Designing an antibody against a small acid-soluble spore protein

The target, an alpha/beta-type small acid-soluble spore protein from a Bacillota bacterium: MAKGRHVYPKARAAMERFKEEVADEMGLLDKANSIGWDNMTTKEAGLVGGEMVRRLIKKAEKDLET

The starting antibody Fv: VH: EVQLQQSGAELVKPGASVKLSCTASGFDFTLLTIHWVKQRPEKGLEWIGRIAPEFGNIKYDPKFQDKATITADTSSNTAYLQLSSLTSEDTAVYYCAGKLWIAFEYWGQGTTLTVSS VL: DIQMTQSPASLSASVGETVTITCRASGNIGNYLAWYQQKQGKSPQLLVYNADTLEDGVPSRFSGSGSGTQYSLKINSLQPEDFGSYYCQHDIPSKPTFGGGTKLEIK

Modelled complex:
Amino acid sequence: MAKGRHVYPKARAAMERFKEEVADEMGLLDKANSIGWDNMTTKEAGLVGGEMVRRLIKKAEKDLET
Amino acid sequence: EVQLQQSGAELVKPGASVKLSCTASGFDFTLLTIHWVKQRPEKGLEWIGRIAPEFGNIKYDPKFQDKATITADTSSNTAYLQLSSLTSEDTAVYYCAGKLWIAFEYWGQGTTLTVSS
Amino acid sequence: DIQMTQSPASLSASVGETVTITCRASGNIGNYLAWYQQKQGKSPQLLVYNADTLEDGVPSRFSGSGSGTQYSLKINSLQPEDFGSYYCQHDIPSKPTFGGGTKLEIK
Repeated sequence: MAKGRHVYPKARAAMERFKEEVADEMGLLDKANSIGWDNMTTKEAGLVGGEMVRRLIKKAEKDLET
Repeated sequence: EVQLQQSGAELVKPGASVKLSCTASGFDFTLLTIHWVKQRPEKGLEWIGRIAPEFGNIKYDPKFQDKATITADTSSNTAYLQLSSLTSEDTAVYYCAGKLWIAFEYWGQGTTLTVSS
Repeated sequence: DIQMTQSPASLSASVGETVTITCRASGNIGNYLAWYQQKQGKSPQLLVYNADTLEDGVPSRFSGSGSGTQYSLKINSLQPEDFGSYYCQHDIPSKPTFGGGTKLEIK
């Protein structure tokens, strides 16, 4: 059962994949897959979220250069 | 524009080691995950491993774990692939690829490695 | 580990024809699938990610589809520049896996 209320299902799917990519680069994905994202600490979730935001800003800056 | 520039072709003898390089320009290197891919005509594309330069996190395909060493130097925006104990099976084109989003969006031009007696 | 089986291994077609290349995964890959084009003597280039999303700059005659274990790349109205090899990829962070490739030759 999808929990999302978004009208943009492709964007949500892409963002979930992006979270996995960032978590993997930080060495946190194996833990997240093992115990579930809901059981990650607030600090770990914040680190992943912060890096995602940083990259989205940089990606948006690059897209604006077109 | 993002560019991945790879080092030049190598001709080496069996048993030697070689270190191939991949230098990024036009983008913040620390935002890319650098992947290495081996290509032999009859074997297609084979993933070797990757490094996340920002965090120093490295992963390998197990079949390359004793063959390949991946490193990066963020001060020079360069990732490296070192191949040891070379045999004729290591003769291939080696690509670096950059992942910014969720796929391999950027590719270097490839480095041809020939291992010959 | 997920294995990707790509078919056909080679394909010949005329300019203007429509072709379909398929990729089958040994287990459900949840649309974590990309397609790459490699022209002779060149590096691969991304065509499709997330199974059906075209990368910027890719002509609309390319389309990706599929779900679960079965995926396809369709090329409508083949052009001379479409000659080359095509690879599918199960694109996950921990172990990306490529299909064996399809060589497309234009008659």

The site is mostly helical, with hydrophobic A14, M15, F18, M26 and L56 among charged residues such as R17, E21, D24, E25, R54, R55 and K58. Target residues carry no prefix, while H: and L: mark the antibody's heavy and light chains, each numbered sequentially. Nothing here is measured: every structure and outcome comes from a prediction model. Each step is compared with the current lead, initially the starting antibody.

1. Is binding preserved with H:I102F? Yes, it is predicted to be essentially preserved, and the lead stays. This CDR-H3 position keeps its contacts with R17 and F18, and the ring also reaches A14. However, H:T33 loses its hydrogen bond to E25, which may offset the gain.

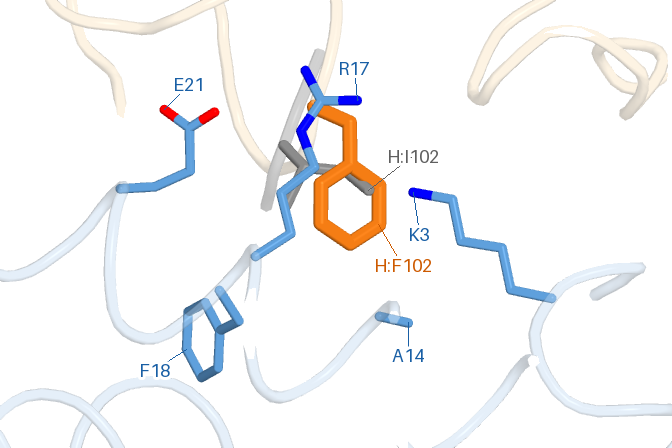
H:I102F near A14, R17 and F18, with the old side chain gray, the new one orange and target residues blue. Only one of the repeated predictions is pictured each time, with dashes for its possible hydrogen bonds; the text follows the consensus of the predictions, so the two can differ.

2. Suppose we can afford only mutations that improve binding: does H:I102L qualify? It doesn't; predicted binding is flat. Leucine trades contact with F18 for A14, and L:N50 loses its hydrogen bond to R17. We keep the starting antibody.

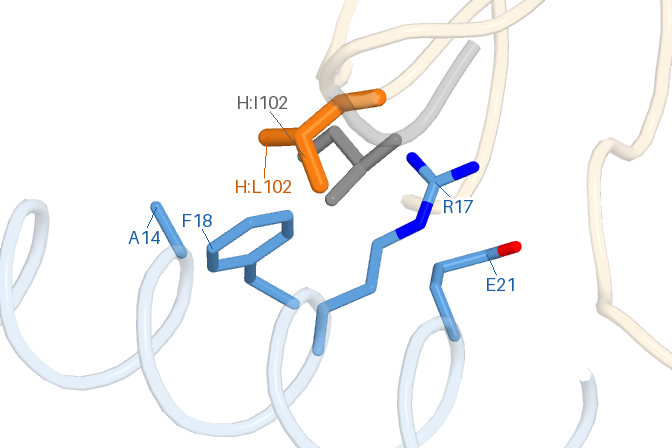
H:I102L near A14, R17, F18 and E21.

3. Does H:L31Y with L:Y32R weaken or strengthen binding? The model says it strengthens it, and the pair becomes the current lead. In CDR-H1, tyrosine lies against R54 and K58, where leucine met R55 and K58. In CDR-L1, arginine turns a hydrogen bond with E20 into a salt bridge, despite the like charge of R17 nearby. Either mutation could be responsible.

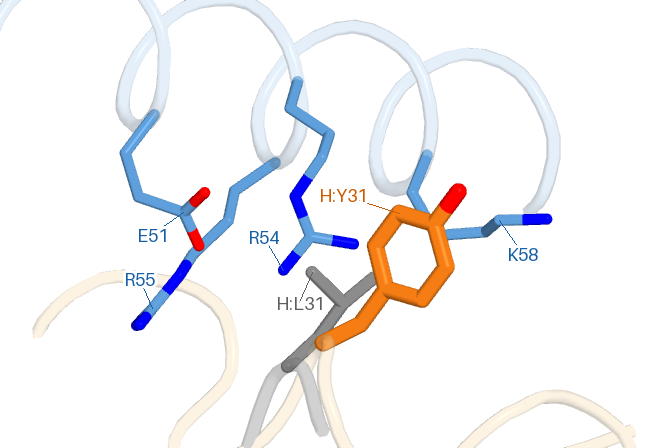
H:L31Y near E51, R54, R55 and K58.

4. Would swapping the current lead for H:I102D with L:L33M improve our antibody? No, a large setback is predicted. Isoleucine in this lead meets A14, R17 and F18, whereas aspartate only grazes R17. A carboxylate probably suits this partly hydrophobic patch poorly. L:33 has no steady target contact before or after, though an indirect effect is possible.

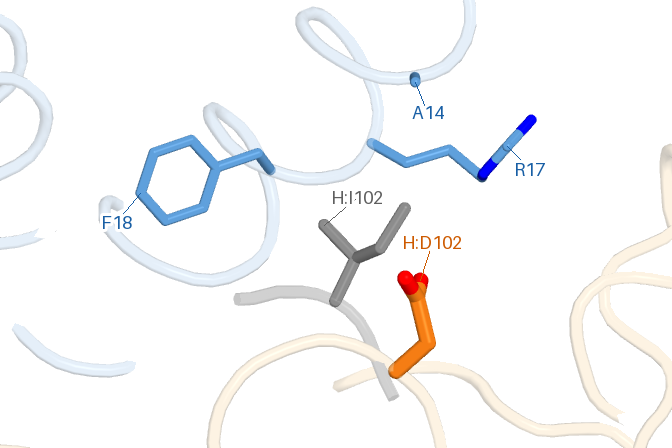
H:I102D near A14, R17 and F18.

5. Does H:Y31H with H:N57S bind more tightly or more loosely? More loosely, by prediction. Histidine retains R54 and K58 and adds hydrogen bonds to E51 and R55. Serine, in CDR-H2, stays against E25 and bonds to its backbone. H:T30 loses its backbone bond to R54, but the contacts do not readily explain the decline.

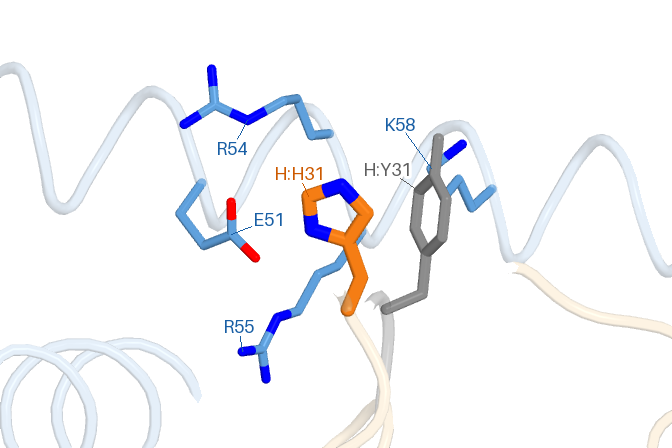
H:Y31H near E51, R54, R55 and K58.

6. Might H:I102L be expected to bind more poorly than the current lead? No; it should bind better, and we carry it forward. Leucine touches A14, R17 and F18 just as isoleucine does, but the backbones of H:K99 and H:L100 now bond to R55, which H:Y31 also reaches. The loop may sit differently. This mutation was neutral in step 2, so its background matters.

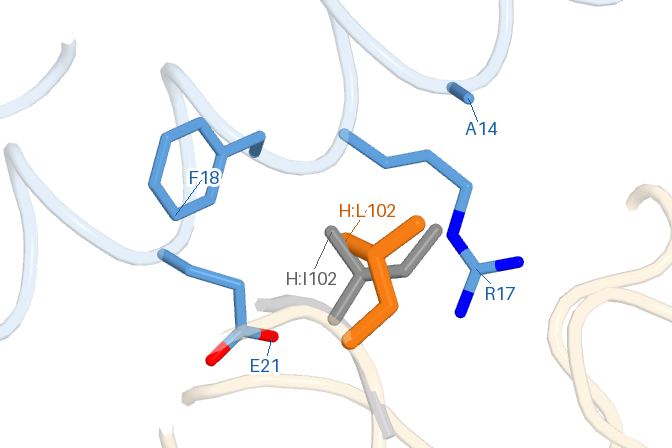
H:I102L beside A14, R17, F18 and E21.

7. Does binding hold up with H:Y106F? Yes, the prediction is about the same, and the lead is unchanged. Either ring rests against K62 from the end of CDR-H3, suggesting that the hydroxyl adds little.

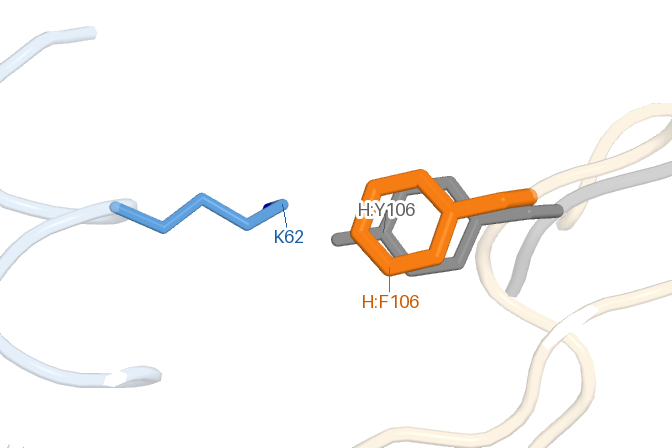
H:Y106F beside K62.

8. If only gains count, does H:F55R with H:L100S qualify? It doesn't; predicted binding falls sharply. Phenylalanine in CDR-H2 covers E25, M26 and E51, while arginine keeps M26 and forms a salt bridge with E51. Serine gives up leucine's contact with K59 and backbone bond to R55, and H:W101 loses L56. Lost hydrophobic packing at either position is a plausible cause.

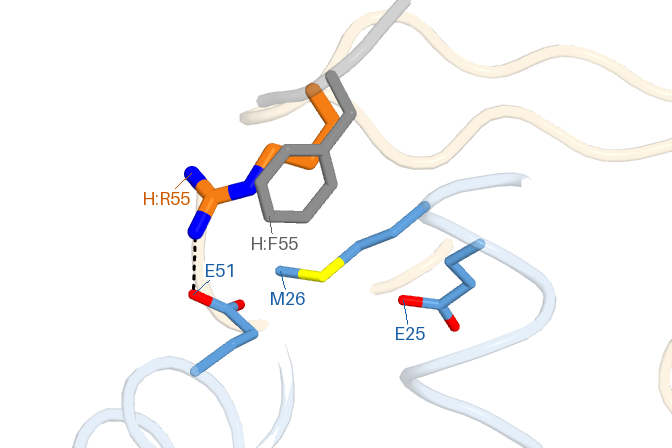
H:F55R near E25, M26 and E51.

9. Is binding weaker or stronger with H:Y31L and H:T33V? Weaker, in the model. Leucine reaches the same R54, R55 and K58 as tyrosine, but valine cannot make threonine's hydrogen bond to E25. Both CDR-H3 backbone bonds to R55 also disappear. The missing hydroxyl at H:33 may matter, though we cannot separate the two mutations.

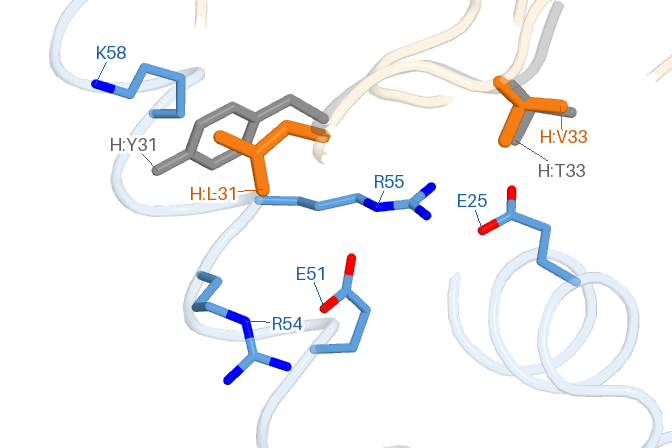
H:Y31L and H:T33V near E25, E51, R54, R55 and K58.

10. Would H:F27Y with L:D56S improve on the current lead? No, it is computed to be a lateral change, so we leave it. Tyrosine in CDR-H1 stays against K58 and adds a hydrogen bond to its backbone, while L:56 only skims the target either way. Lost contacts with R55 may cancel that gain.

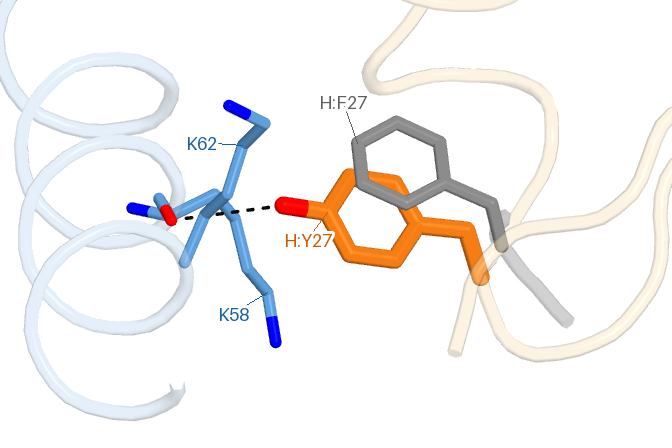
H:F27Y near K58 and K62.

11. Can you tell whether H:Y31E binds more tightly or more loosely? Far more loosely, the model predicts. Glutamate forms salt bridges with R54 and K58 but loses tyrosine's contact with R55. The CDR-H3 backbone bonds to R55 go too, and H:L102 leaves A14. Exposed salt bridges, which compete with water, apparently cannot replace the ring.

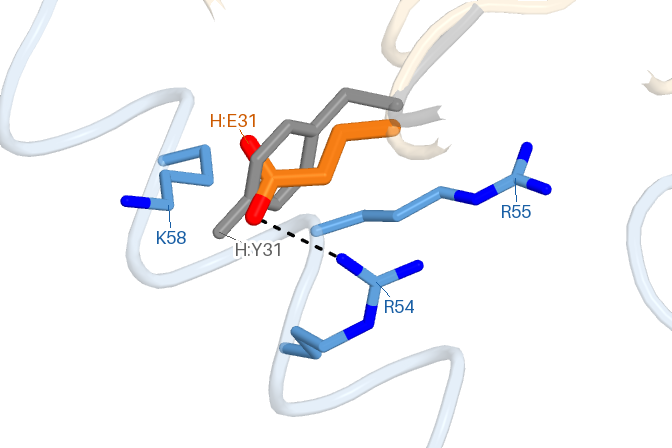
H:Y31E near R54, R55 and K58.

12. Should we expect poorer binding from H:L102V? Yes, poorer binding is expected. Valine keeps R17 and F18 and gains a backbone bond to R17, but no longer reaches A14. The contacts gained with R55 in step 6 vanish as well. A shorter side chain probably fills this patch less well.

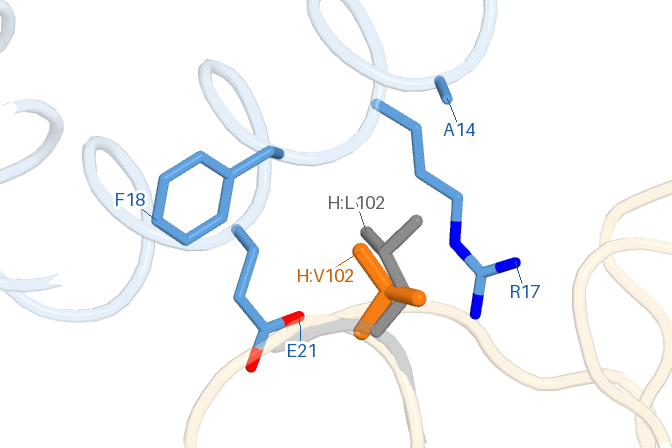
H:L102V near A14, R17, F18 and E21.

13. Is binding preserved with H:K99I and L:D91S? No, it is predicted to drop. Isoleucine hardly reaches E21, so the salt bridge that lysine makes from CDR-H3 is gone, as are the backbone bonds to R55. Serine removes a negative charge near E21 in CDR-L3, but any relief seems insufficient.

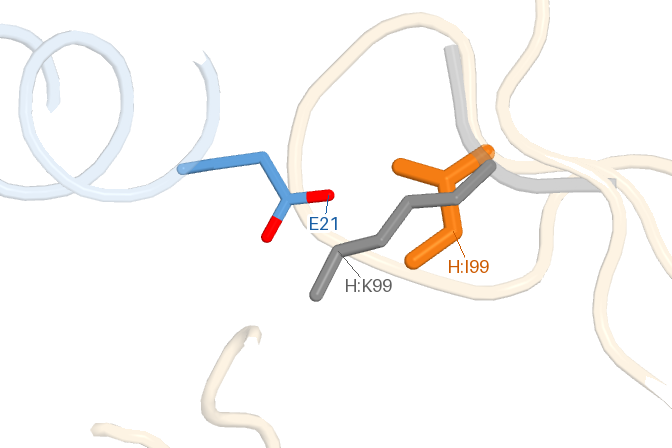
H:K99I beside E21.

14. With room only for improvements, do we take H:E54R with H:L102Y? We don't; computed binding goes down steeply. Glutamate in CDR-H2 only brushes R54, whereas arginine pairs with E51 but presses against the like-charged R54. Tyrosine bonds to the backbone of A14 yet loses leucine's contact with F18. Charge repulsion, an ill-fitting ring or both could be to blame.

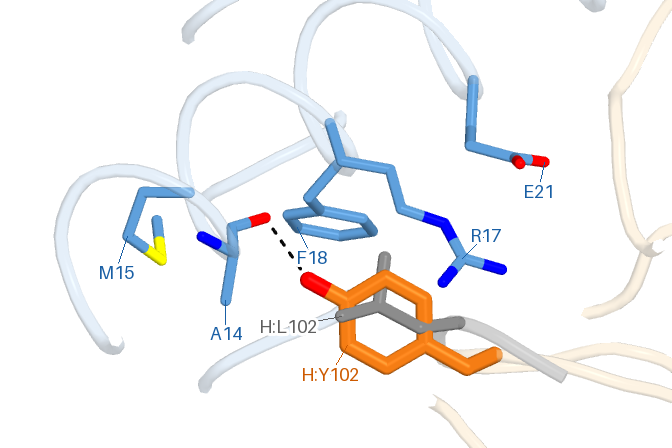
H:L102Y near A14, M15, R17, F18 and E21.

15. Does H:K99S with L:R32H weaken or strengthen binding? It weakens it, by prediction. Serine makes no steady target contact, and histidine hydrogen-bonds to R17 but leaves E20. The salt bridges to E21 and E20 thus go together. Alongside step 13, this suggests that lysine at H:99 is worth keeping.

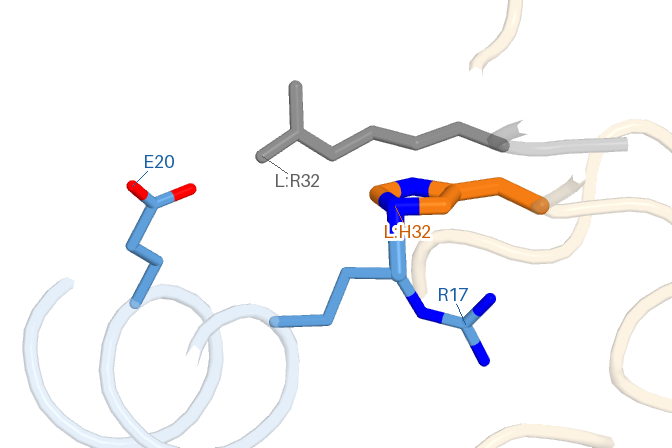
L:R32H near R17 and E20.

16. Would we gain by swapping the current lead for H:E54K with H:W101F? Yes, an improvement is predicted, and both are carried forward. Lysine replaces a barely engaged glutamate and forms a salt bridge with E51, although R54 is close. In CDR-H3, phenylalanine gives up tryptophan's contact with A14 but keeps M15, F18, L56 and K59. Better charge pairing or a snugger ring could explain the gain.

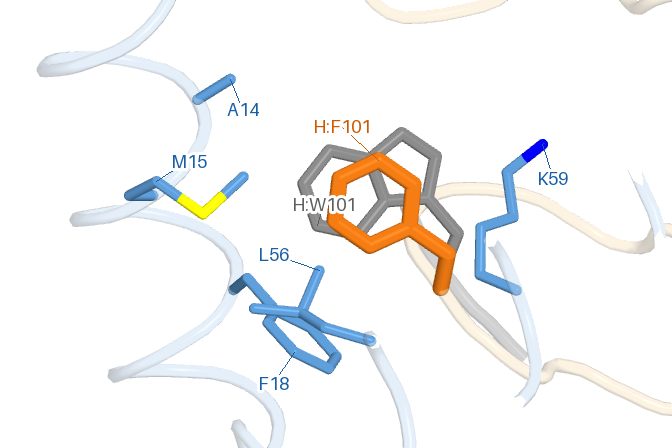
H:W101F near A14, M15, F18, L56 and K59.

17. Is binding tighter or looser with H:K99R and H:L100I? Looser, according to the model, so the lead stands. Arginine preserves the salt bridge to E21, and isoleucine keeps R55 and K59 but loses K58. Shape may matter even when charge and hydrophobicity are conserved, though neither mutation is tested alone.

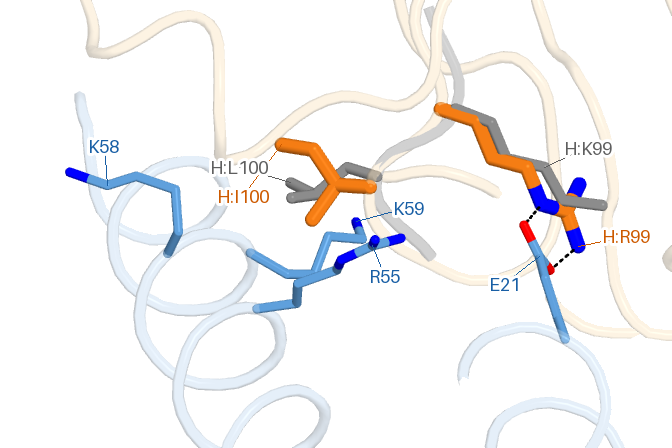
H:K99R and H:L100I near E21, R55, K58 and K59.

The best design overall comes from step 16 and carries H:L31Y, H:E54K, H:W101F, H:I102L and L:Y32R. It is predicted to bind far better than the starting antibody, with moderate confidence in the modelled interface.

Its sequence: VH: EVQLQQSGAELVKPGASVKLSCTASGFDFTYLTIHWVKQRPEKGLEWIGRIAPKFGNIKYDPKFQDKATITADTSSNTAYLQLSSLTSEDTAVYYCAGKLFLAFEYWGQGTTLTVSS VL: DIQMTQSPASLSASVGETVTITCRASGNIGNRLAWYQQKQGKSPQLLVYNADTLEDGVPSRFSGSGSGTQYSLKINSLQPEDFGSYYCQHDIPSKPTFGGGTKLEIK

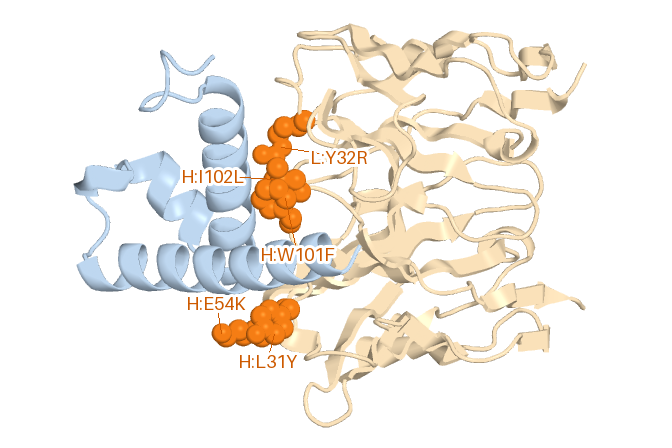
The final complex, with the target pale blue, the antibody pale orange and the side chains that differ from the start as orange spheres.

So what does this target want? The predictions favor a hydrophobic CDR-H3: leucine at H:100 along R55, K58 and K59, an aromatic ring at H:101 against M15, F18 and L56, and leucine at H:102 across A14, R17 and F18. Further rings serve at H:31 against R54 and K58, at H:55 over M26, and at H:106 beside K62, where tyrosine and phenylalanine do equally well.

Around these, the favored design meets the target's acids with H:K99 at E21, L:R32 at E20, H:K54 at E51, H:R50 and H:K59 at D24, and the H:T33 hydroxyl at E25. Much of this rests on paired mutations or on residues never varied, so individual contributions are uncertain.

The predictions argue against acids at H:31 or H:102, against shortening H:102, and against removing the lysine at H:99. Above all, they discourage giving up well-fitted packing for an extra salt bridge or hydrogen bond.